The target is a PqqA binding protein from Pseudomonadota. Its site combines a short strand, the loop after it, and neighbouring helices and loops. The binder is a nanobody, numbered sequentially along its chain rather than by an antibody scheme.

Target sequence: MIDMSQKPIVNRHVRLQWEPSQSSYVLLYPEGMVKLNVSASEILRECNGEHTVADICHTLQSRYPEAGSLHQDVCDFFSGAGDKGWTDFV

Starting nanobody: QVQLQESGGGLVQPGGSLRLSCAASGFTLRGYYISWVRQAPGEGREWVSSIDGILALKYYADSVKGRFTIARDNVKNTLYLLMDSLKSDDTAVYYCARNKYVVTLTSWGQGTQVTVSS

The two are predicted to dock like this:
């Protein structure tokens, strides 16, 4: 279960990178590269180990007011991202 | 167990309208990046429209902007594509497909045929 006070960070063996030719972020890892959708990239951009999950939800809600409540969707995101080795918590 | 079932295709005259449906089972649409992709005979697949489930952002290919509308009904767990001002170039099999984190699409349905004929 993800605690809203936890501070996610992108793991050191992956890298979040903007690709101008694709107008999107990609996630680079030793075995390859994936092109992120906007929700995934917007969440991962906040994962520097300094923002809580609650902070991230507030930032995204302010940026995308039509998204509705994000808390459950963002927590579910981090559960899956953790399973994929993309993120951890400080 | 994940299944996507497209329906609502048919034969329509140029300028006409159709609504396609993509019923999801085995997962909840709300959290997923879901796309409509079409394929005309002898052609590659062409992305048409997407909805980003977490941020609820909607995207359209230039060829369909202003004519097509993507919509999602979370109660029915169904994605829609509302197609207006149809043209012969819109003739294709239309598929829905999903992914949670990335734009690479998985879990494709069987497709629904749209034929625009004068």
């Amino acid at each position: 279960m993800i605690d809203m006070s936890q501070k996610p960070i992108v793991n050191r063996h992956v890298r979040l990178q903007w690709e101008p030719s694709q107008s999107s972020y990609v996630l680079l890892y030793p075995e390859g590269m994936v092109k992120l959708n906007v929700s995934a990239s917007e969440i991962l951009r906040e994962c520097n180990g300094e923002h809580t999950v609650a902070d991230i939800c507030h930032t995204l809600q302010s940026r995308y007011p039509e998204a509705g409540s994000l808390h459950q969707d963002v927590c579910d995101f981090f559960s899956g991202a953790g399973d994929k080795g993309w993120t951890d918590f400080v | 167990q994940v299944q996507l079932q497209e329906s609502g295709g048919g034969l329509v005259q140029p300028g006409g309208s159709l609504r396609l449906s993509c019923a999801a089972s085995g997962f909840t649409l709300r959290g997923y990046y879901i796309s409509w992709v079409r394929q005309a005979p002898g052609e590659g697949r062409e992305w048409v429209s997407s909805i980003d489930g977490i941020l609820a952002l909607k995207y359209y290919a230039d060829s369909v902007k202003g004519r097509f509308t993507i919509a999602r009904d979370n109660v029915k767990n169904t994605l829609y594509l509302l197609m207006d001002s149809l043209k012969s170039d819109d003739t294709a099999v239309y598929y829905c497909a999903r992914n949670k984190y990335v734009v690479t699409l998985t879990s494709w349905g069987q497709g629904t045929q749209v034929t625009v004929s004068s």

All structures and binding outcomes here are computed estimates, and none has been measured. Each variant makes one or more swaps in the template, meaning the best nanobody so far.

The first variant has leucine in place of Asp52 and valine in place of Leu57, both in CDR2. Asp52 hydrogen-bonds to target Ser39 and the backbone of Val38 and Ser39, while Leu57 rests on target Val38 and Tyr64. Owing to these swaps, the predicted complex weakens greatly. No reliable pose emerges. Losing the aspartate's hydrogen bonds is a plausible cause, though the swaps are not separated.

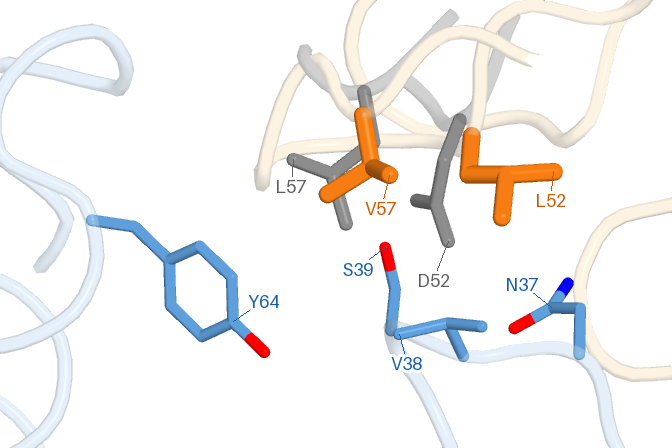
Leucine in place of Asp52 and valine in place of Leu57, with old side chains gray, new ones orange, and target Asn37, Val38, Ser39 and Tyr64 blue. Each close-up shows one of several predicted models, with close polar atoms joined by dashes; only those that persist from model to model count as bonds in the text.

The next variant puts arginine in place of Ile54, tryptophan in place of Ala56, leucine in place of Asn99 and threonine in place of Val102. Ile54 touches target Ser39 and Asp73, Ala56 has no steady partner, Asn99 grazes target Asn37, and Val102 meets target Val34 and Lys35. The swaps leave the modelled hold on the target far looser. The binder cannot be placed with confidence, so contacts offer no explanation.

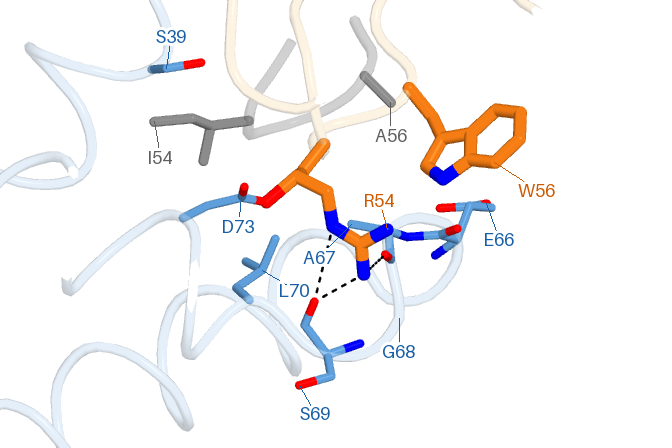
Arginine in place of Ile54 and tryptophan in place of Ala56, near target Ser39, Ala67 and Asp73.

Leucine in place of Ile34 (CDR1) and glutamate in place of Thr104 (CDR3) change two residues without steady target contacts. This form is predicted to perform better and becomes the template. Neither new residue engages the target. Elsewhere, Ile54 gains target Ile43, Asp52 loses its bond to the target's Val38 backbone, and Val102 leaves target Lys35. Any benefit is probably indirect, perhaps through loop positioning.

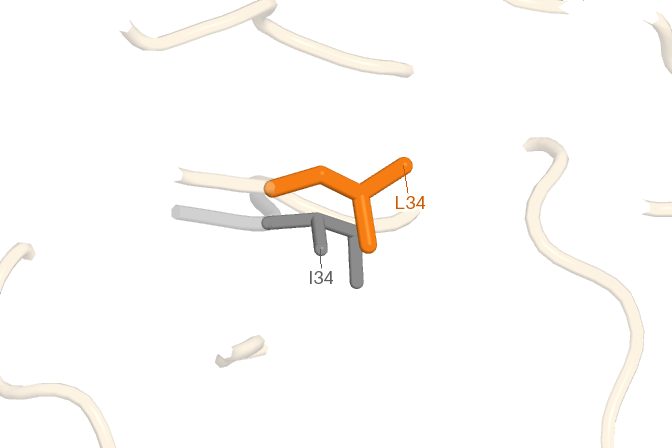
Leucine in place of Ile34, with no target residue near enough to draw.

Tryptophan in place of Arg30 changes a CDR1 residue that lies against target Asp73 and forms a salt bridge with it. The computed effect on binding is a reduction. Tryptophan still touches Asp73 but cannot pair with its charge, which suggests that the salt bridge matters more than contact alone.

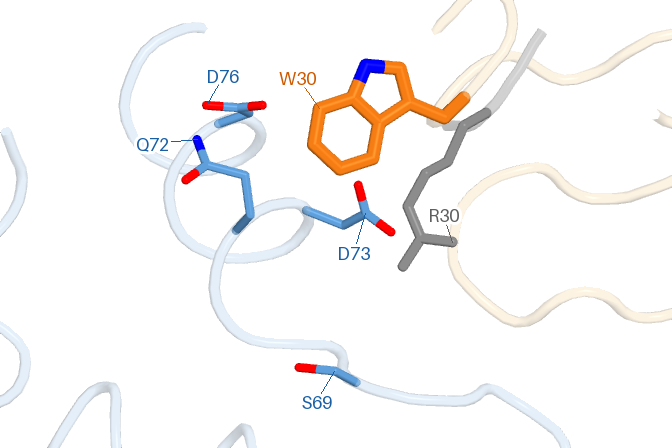
Tryptophan in place of Arg30, beside target Ser69, Gln72, Asp73 and Asp76.

Serine in place of Gly31 comes with alanine in place of Leu57. The glycine has no steady partner, and the leucine covers target Val38 and Tyr64. This variant is a weaker predicted binder than the template. Ser31 only brushes target Asp73, and Ala57 loses both hydrophobic contacts. Ile54 also leaves target Ile43, and the Leu55 backbone loses its bond to target Ser39.

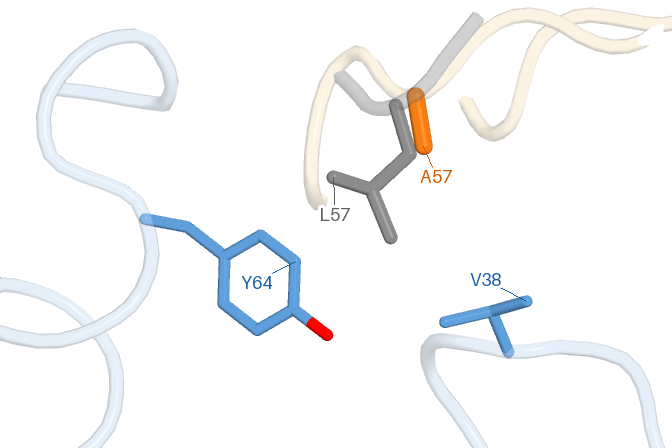
Alanine in place of Leu57, beside target Val38 and Tyr64.

Alanine in place of Leu57 is then made alone, at the same contact with target Val38 and Tyr64. Carrying it, the binder is expected to attach less firmly. The same contacts disappear, so those losses do not require Ser31. A methyl group is probably too short to reach this hydrophobic patch and steady CDR2.

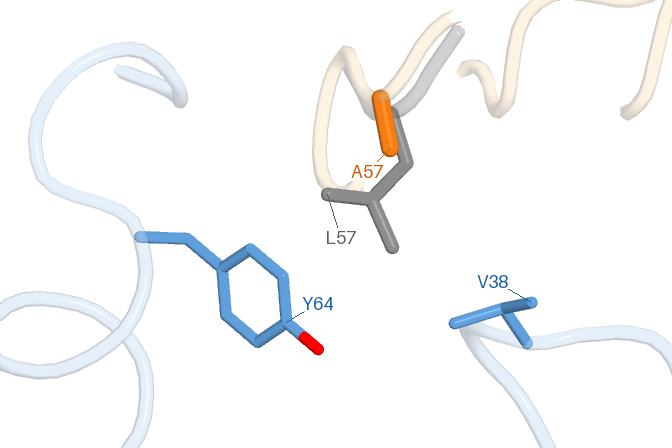
Target Val38 and Tyr64, with alanine in place of the binder's Leu57.

Another variant has glutamate in place of Tyr33, methionine in place of Ile54, glycine in place of Ala56 and arginine in place of Lys100. Tyr33 leans on target Asn37, to which the Lys100 backbone bonds. Ile54 touches target Ser39, Ile43 and Asp73, and Ala56 grazes target Glu66 and Ala67. With these swaps the modelled complex strengthens, and all four enter the template.

Met54 and Arg100 keep their predecessors' contacts, Glu33 only skims target Asn37, and Gly56 has no steady partner. In CDR3, Tyr101 gains target Ala40 and Val102 gains target Trp86, while CDR2 gives up some contact with target Val38 and Ser39. CDR3 may be seating better, but this variant cannot show which swap is responsible.

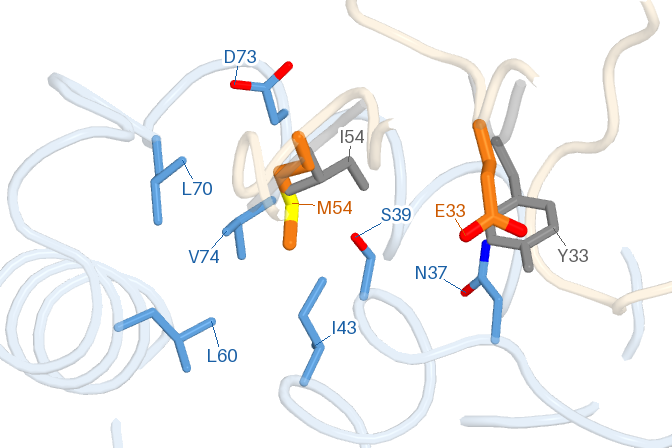
Methionine in place of Ile54 and glutamate in place of Tyr33, with target Asn37, Ser39, Ile43 and Asp73.

Next come asparagine in place of Asp52, phenylalanine in place of Met54, threonine in place of Val102 and glutamate in place of Val103. Asp52 bonds to target Ser39, and Met54 touches target Ser39, Ile43 and Asp73. Val102 meets target Val34 and Trp86, and Val103 lies along target Lys35 and Asn37. The swaps leave the predicted hold looser. Phe54 adds target Leu70 and Glu103 forms a salt bridge with target Lys35, but Asn52 loses the hydrogen bond and Thr102 loses target Trp86. Those losses may outweigh the gains.

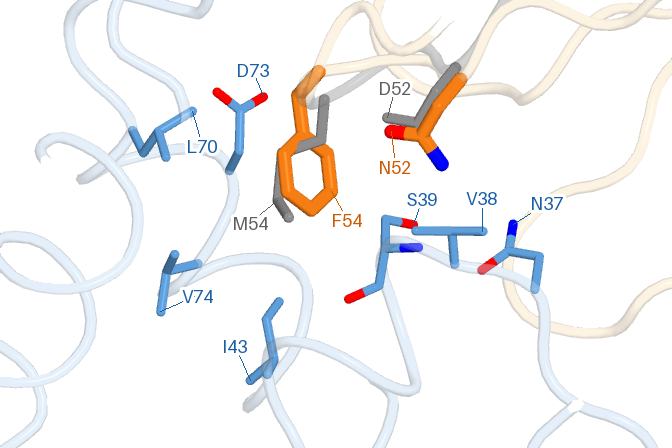
Phenylalanine in place of Met54 and asparagine in place of Asp52, with target Ser39, Ile43, Leu70 and Asp73.

Phenylalanine in place of Leu55 changes a CDR2 residue that touches only target Tyr64 in this template. The phenylalanine form performs better in the prediction and becomes the template. Its ring reaches target Val38, Ser39, Glu42, Leu60, Tyr64 and Leu70, and the Met54 backbone gains a bond to target Ser39. The larger, flat side chain probably fills this mostly hydrophobic pocket more completely.

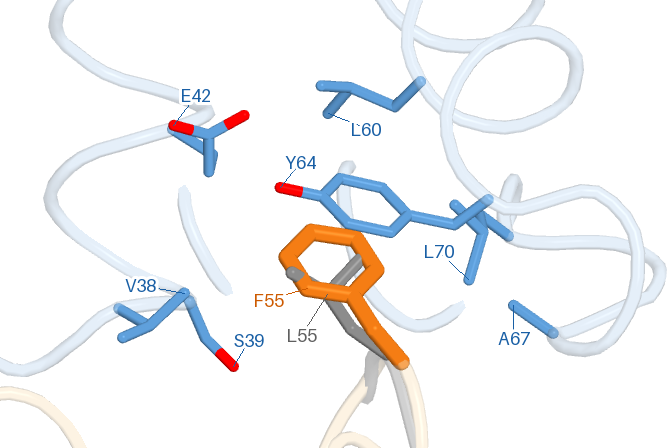
Phenylalanine in place of Leu55, among target Val38, Glu42, Leu60, Tyr64 and Leu70.

The following variant has proline in place of Glu33, threonine in place of Gly53, tyrosine in place of Phe55 and tryptophan in place of Tyr101. Glu33 and Gly53 graze target Asn37 and Ser39 respectively, and Phe55 occupies its pocket. Tyr101 bonds backbone to backbone with target Asn37 and touches target Ala40, Phe77 and Trp86. The computed effect on binding is a large reduction. No dependable pose results, so crowding by the larger side chains and backbone strain from proline are only guesses.

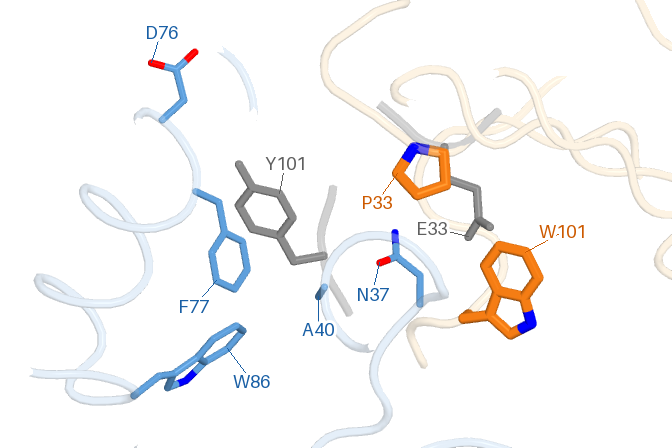
Tryptophan in place of Tyr101 and proline in place of Glu33, laid onto the template's pose near target Asn37, Ala40, Phe77 and Trp86.

Isoleucine in place of Met54 restores the starting residue at the contact with target Ser39, Ile43 and Asp73. This variant is predicted to be about as effective a binder as the template, which keeps methionine. Ile54 misses target Ile43 but retains the other contacts, including the backbone bond to target Ser39. Either hydrophobic side chain seems to serve.

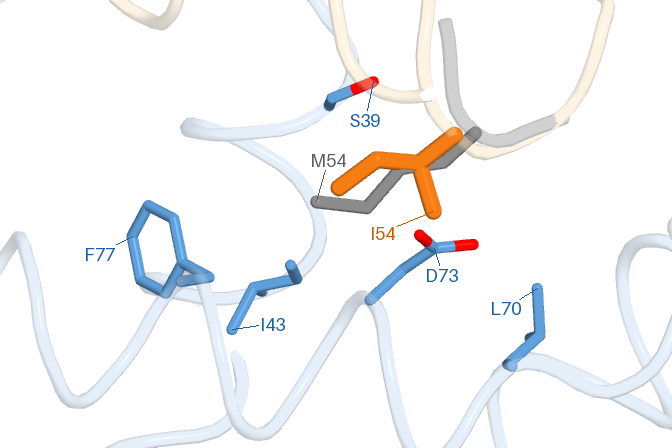
Isoleucine in place of Met54, near target Ser39, Ile43 and Asp73.

Leucine in place of Arg30 is combined with threonine in place of Asp52, leucine in place of Phe55 and isoleucine in place of Val103. Arg30 holds target Asp73 and the Ser69 backbone, Asp52 bonds to target Ser39, Phe55 fills its pocket, and Val103 pairs with the target's Lys35 backbone. With these swaps, the binder is expected to attach far less firmly. Its placement is uncertain, but losing a salt bridge and the pocket's ring together probably contributes.

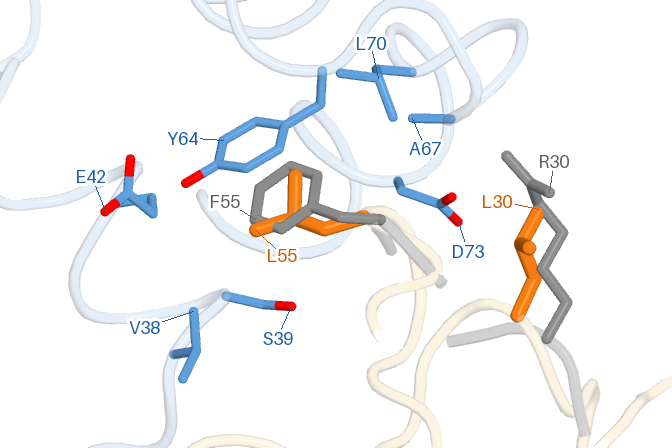
Leucine in place of both Phe55 and Arg30, with target Val38, Tyr64, Leu70 and Asp73.

Another variant has isoleucine in place of Met54, leucine in place of Phe55, alanine in place of Leu57 and proline in place of Val103. The three CDR2 residues cover the target around Ser39, Ile43 and Tyr64, while Val103 bonds to the target's Lys35 backbone. Owing to these swaps, the modelled complex weakens sharply. Leu55 misses target Val38 and Leu70, and Ala57 loses target Tyr64. Pro103 touches target Lys35 and Leu36 but lacks the backbone bond, as fits a residue with no amide hydrogen. The losses probably add up.

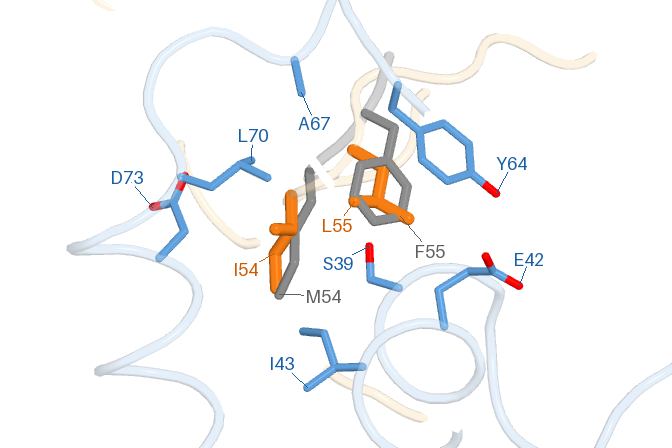
Leucine in place of Phe55 and isoleucine in place of Met54, with target Ser39, Glu42, Ile43 and Tyr64.

Tyrosine in place of Glu33 returns the starting residue to a CDR1 position that now only skims target Asn37. The swap leaves the predicted hold much looser. Tyr33 presses on that asparagine and Asp52 regains contacts with target Ser39, but Tyr101 loses target Ala40, Val102 loses target Trp86, and Met54 loses its backbone bond. The ring may prop CDR3 away from the target, which suggests that glutamate contributes to the gain of the variant that introduces it.

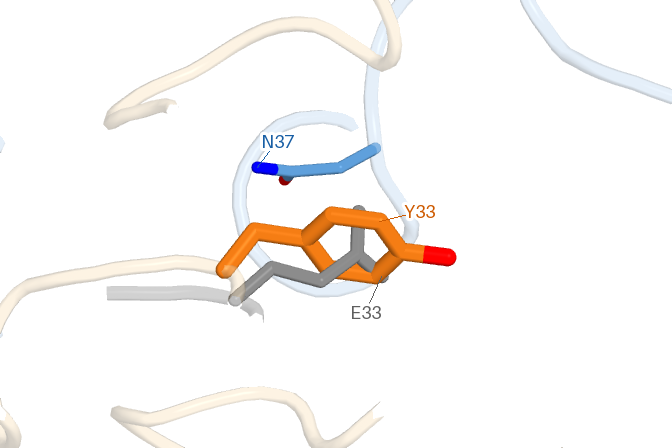
Tyrosine in place of Glu33, beside target Asn37.

Phenylalanine in place of Arg100 changes a CDR3 residue whose backbone bonds to target Asn37. This form is computed to perform far worse than the template. Phe100 lies against target Gly80 and Lys84, the backbone bond is gone, and Val103 also leaves target Asn37. The ring may draw the loop out of its alignment with the target.

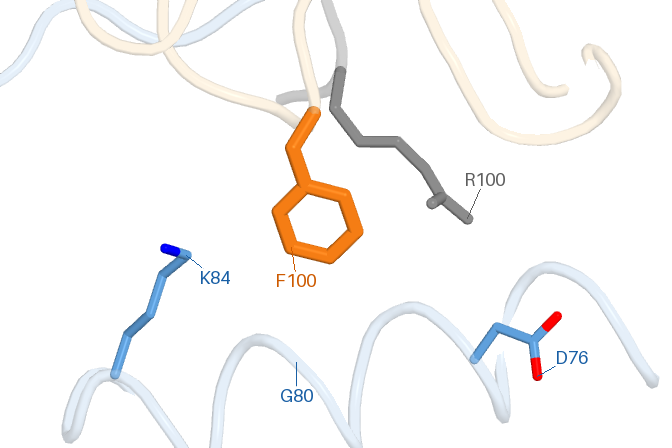
Phenylalanine in place of Arg100, near target Asp76, Gly80 and Lys84.

Alanine in place of Leu57 recurs in the present template, where the leucine touches only target Tyr64. The predicted effect on binding is a reduction. That contact and the Met54 backbone bond vanish, although Asp52 and Asn99 gain bonds to target Ser39 and Asn37 respectively. Even with Phe55 nearby, leucine's reach appears useful.

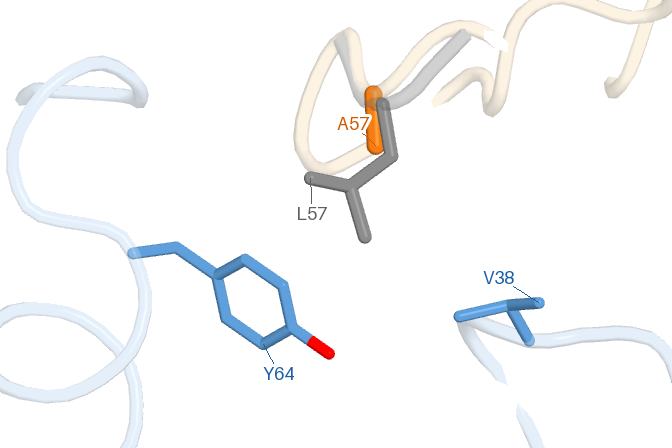
Alanine in place of Leu57, facing target Val38 and Tyr64.

Tyrosine in place of Glu33 is paired with alanine in place of Gly56. Glu33 brushes target Asn37, and Gly56 has no steady contact. This variant is a much weaker predicted binder. Ala56 finds no partner, while Tyr33 again presses on target Asn37 and Tyr101 loses target Ala40. The resemblance to the lone tyrosine swap points to that ring as the likely cause.

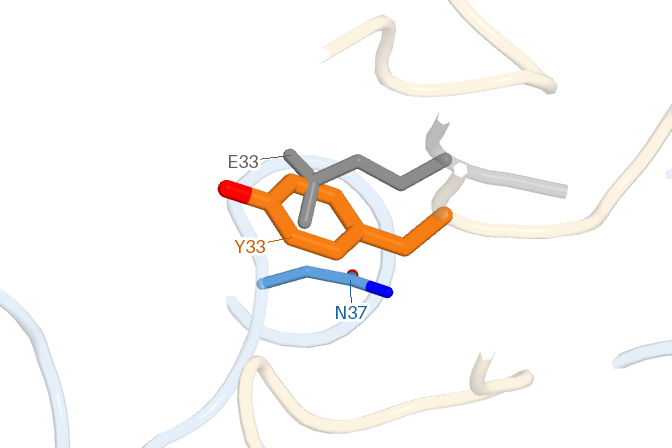
Target Asn37, with tyrosine in place of the binder's Glu33.

Alanine in place of Gly53 comes with phenylalanine in place of Leu57. Gly53 grazes target Ser39, and Leu57 rests on target Tyr64. Carrying both swaps, the binder is expected to attach less firmly. Ala53 still only grazes the serine, Phe57 adds target Val38, and Asn99 gains a bond to target Asn37. These contacts do not explain the decline.

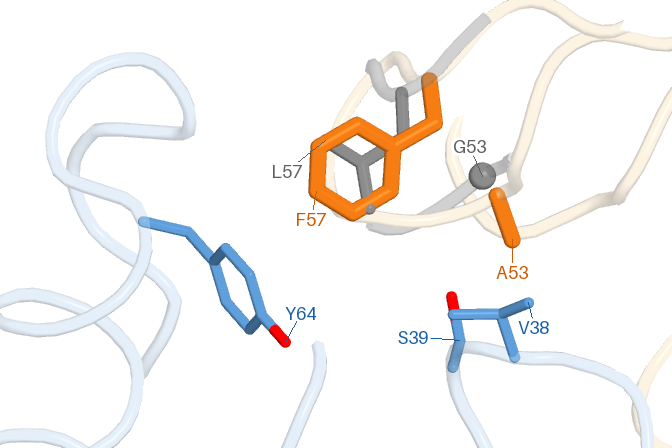
Phenylalanine in place of Leu57 and alanine in place of Gly53, with target Val38, Ser39 and Tyr64.

The best design overall is the template that carries Glu33, Leu34, Met54, Phe55, Gly56, Arg100 and Glu104. Its predicted binding is far better than that of the starting nanobody, and its interface is modelled with moderate confidence.

Final sequence: QVQLQESGGGLVQPGGSLRLSCAASGFTLRGYELSWVRQAPGEGREWVSSIDGMFGLKYYADSVKGRFTIARDNVKNTLYLLMDSLKSDDTAVYYCARNRYVVELTSWGQGTQVTVSS

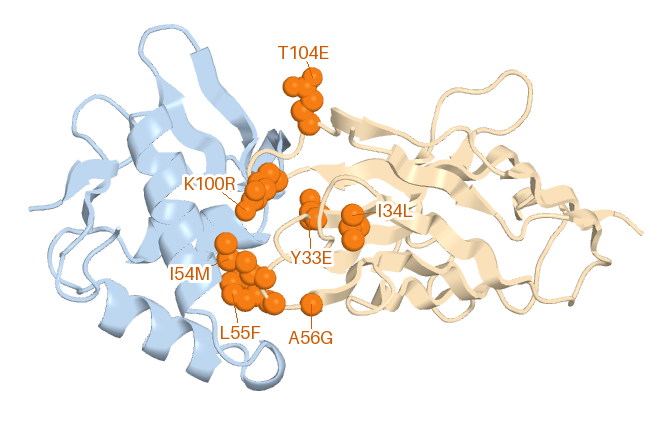
The whole final complex, with the target pale blue, the binder pale orange, and side chains that differ from the start as orange spheres.

Against this target, the predictions favor a hydrophobic face on CDR2: phenylalanine at 55 for the pocket lined by target Val38, Leu60, Tyr64 and Leu70, leucine at 57 against target Tyr64, and methionine or isoleucine at 54. Beside it they favor polar anchors, with Arg30 paired to target Asp73 and Asp52 bonded to target Ser39, although Asp52 is never swapped alone.

In CDR3, they favor a backbone that bonds to target Asn37 through positions 100 and 101, and to target Lys35 through 103. Arginine or lysine at 100 preserves its bond, while Tyr101, Val102 and Val103 supply aromatic and compact hydrophobic packing. In CDR1, glutamate at 33 appears to leave room for this arrangement.

The clearest things to avoid, by prediction, are tyrosine at 33, phenylalanine at 100, tryptophan at 30 and alanine at 57. Proline at 103 is also suspect, though it appears only with other swaps. Added bulk seems to pay where a pocket can receive it, and to cost where it displaces a salt bridge or disturbs the seating of CDR3.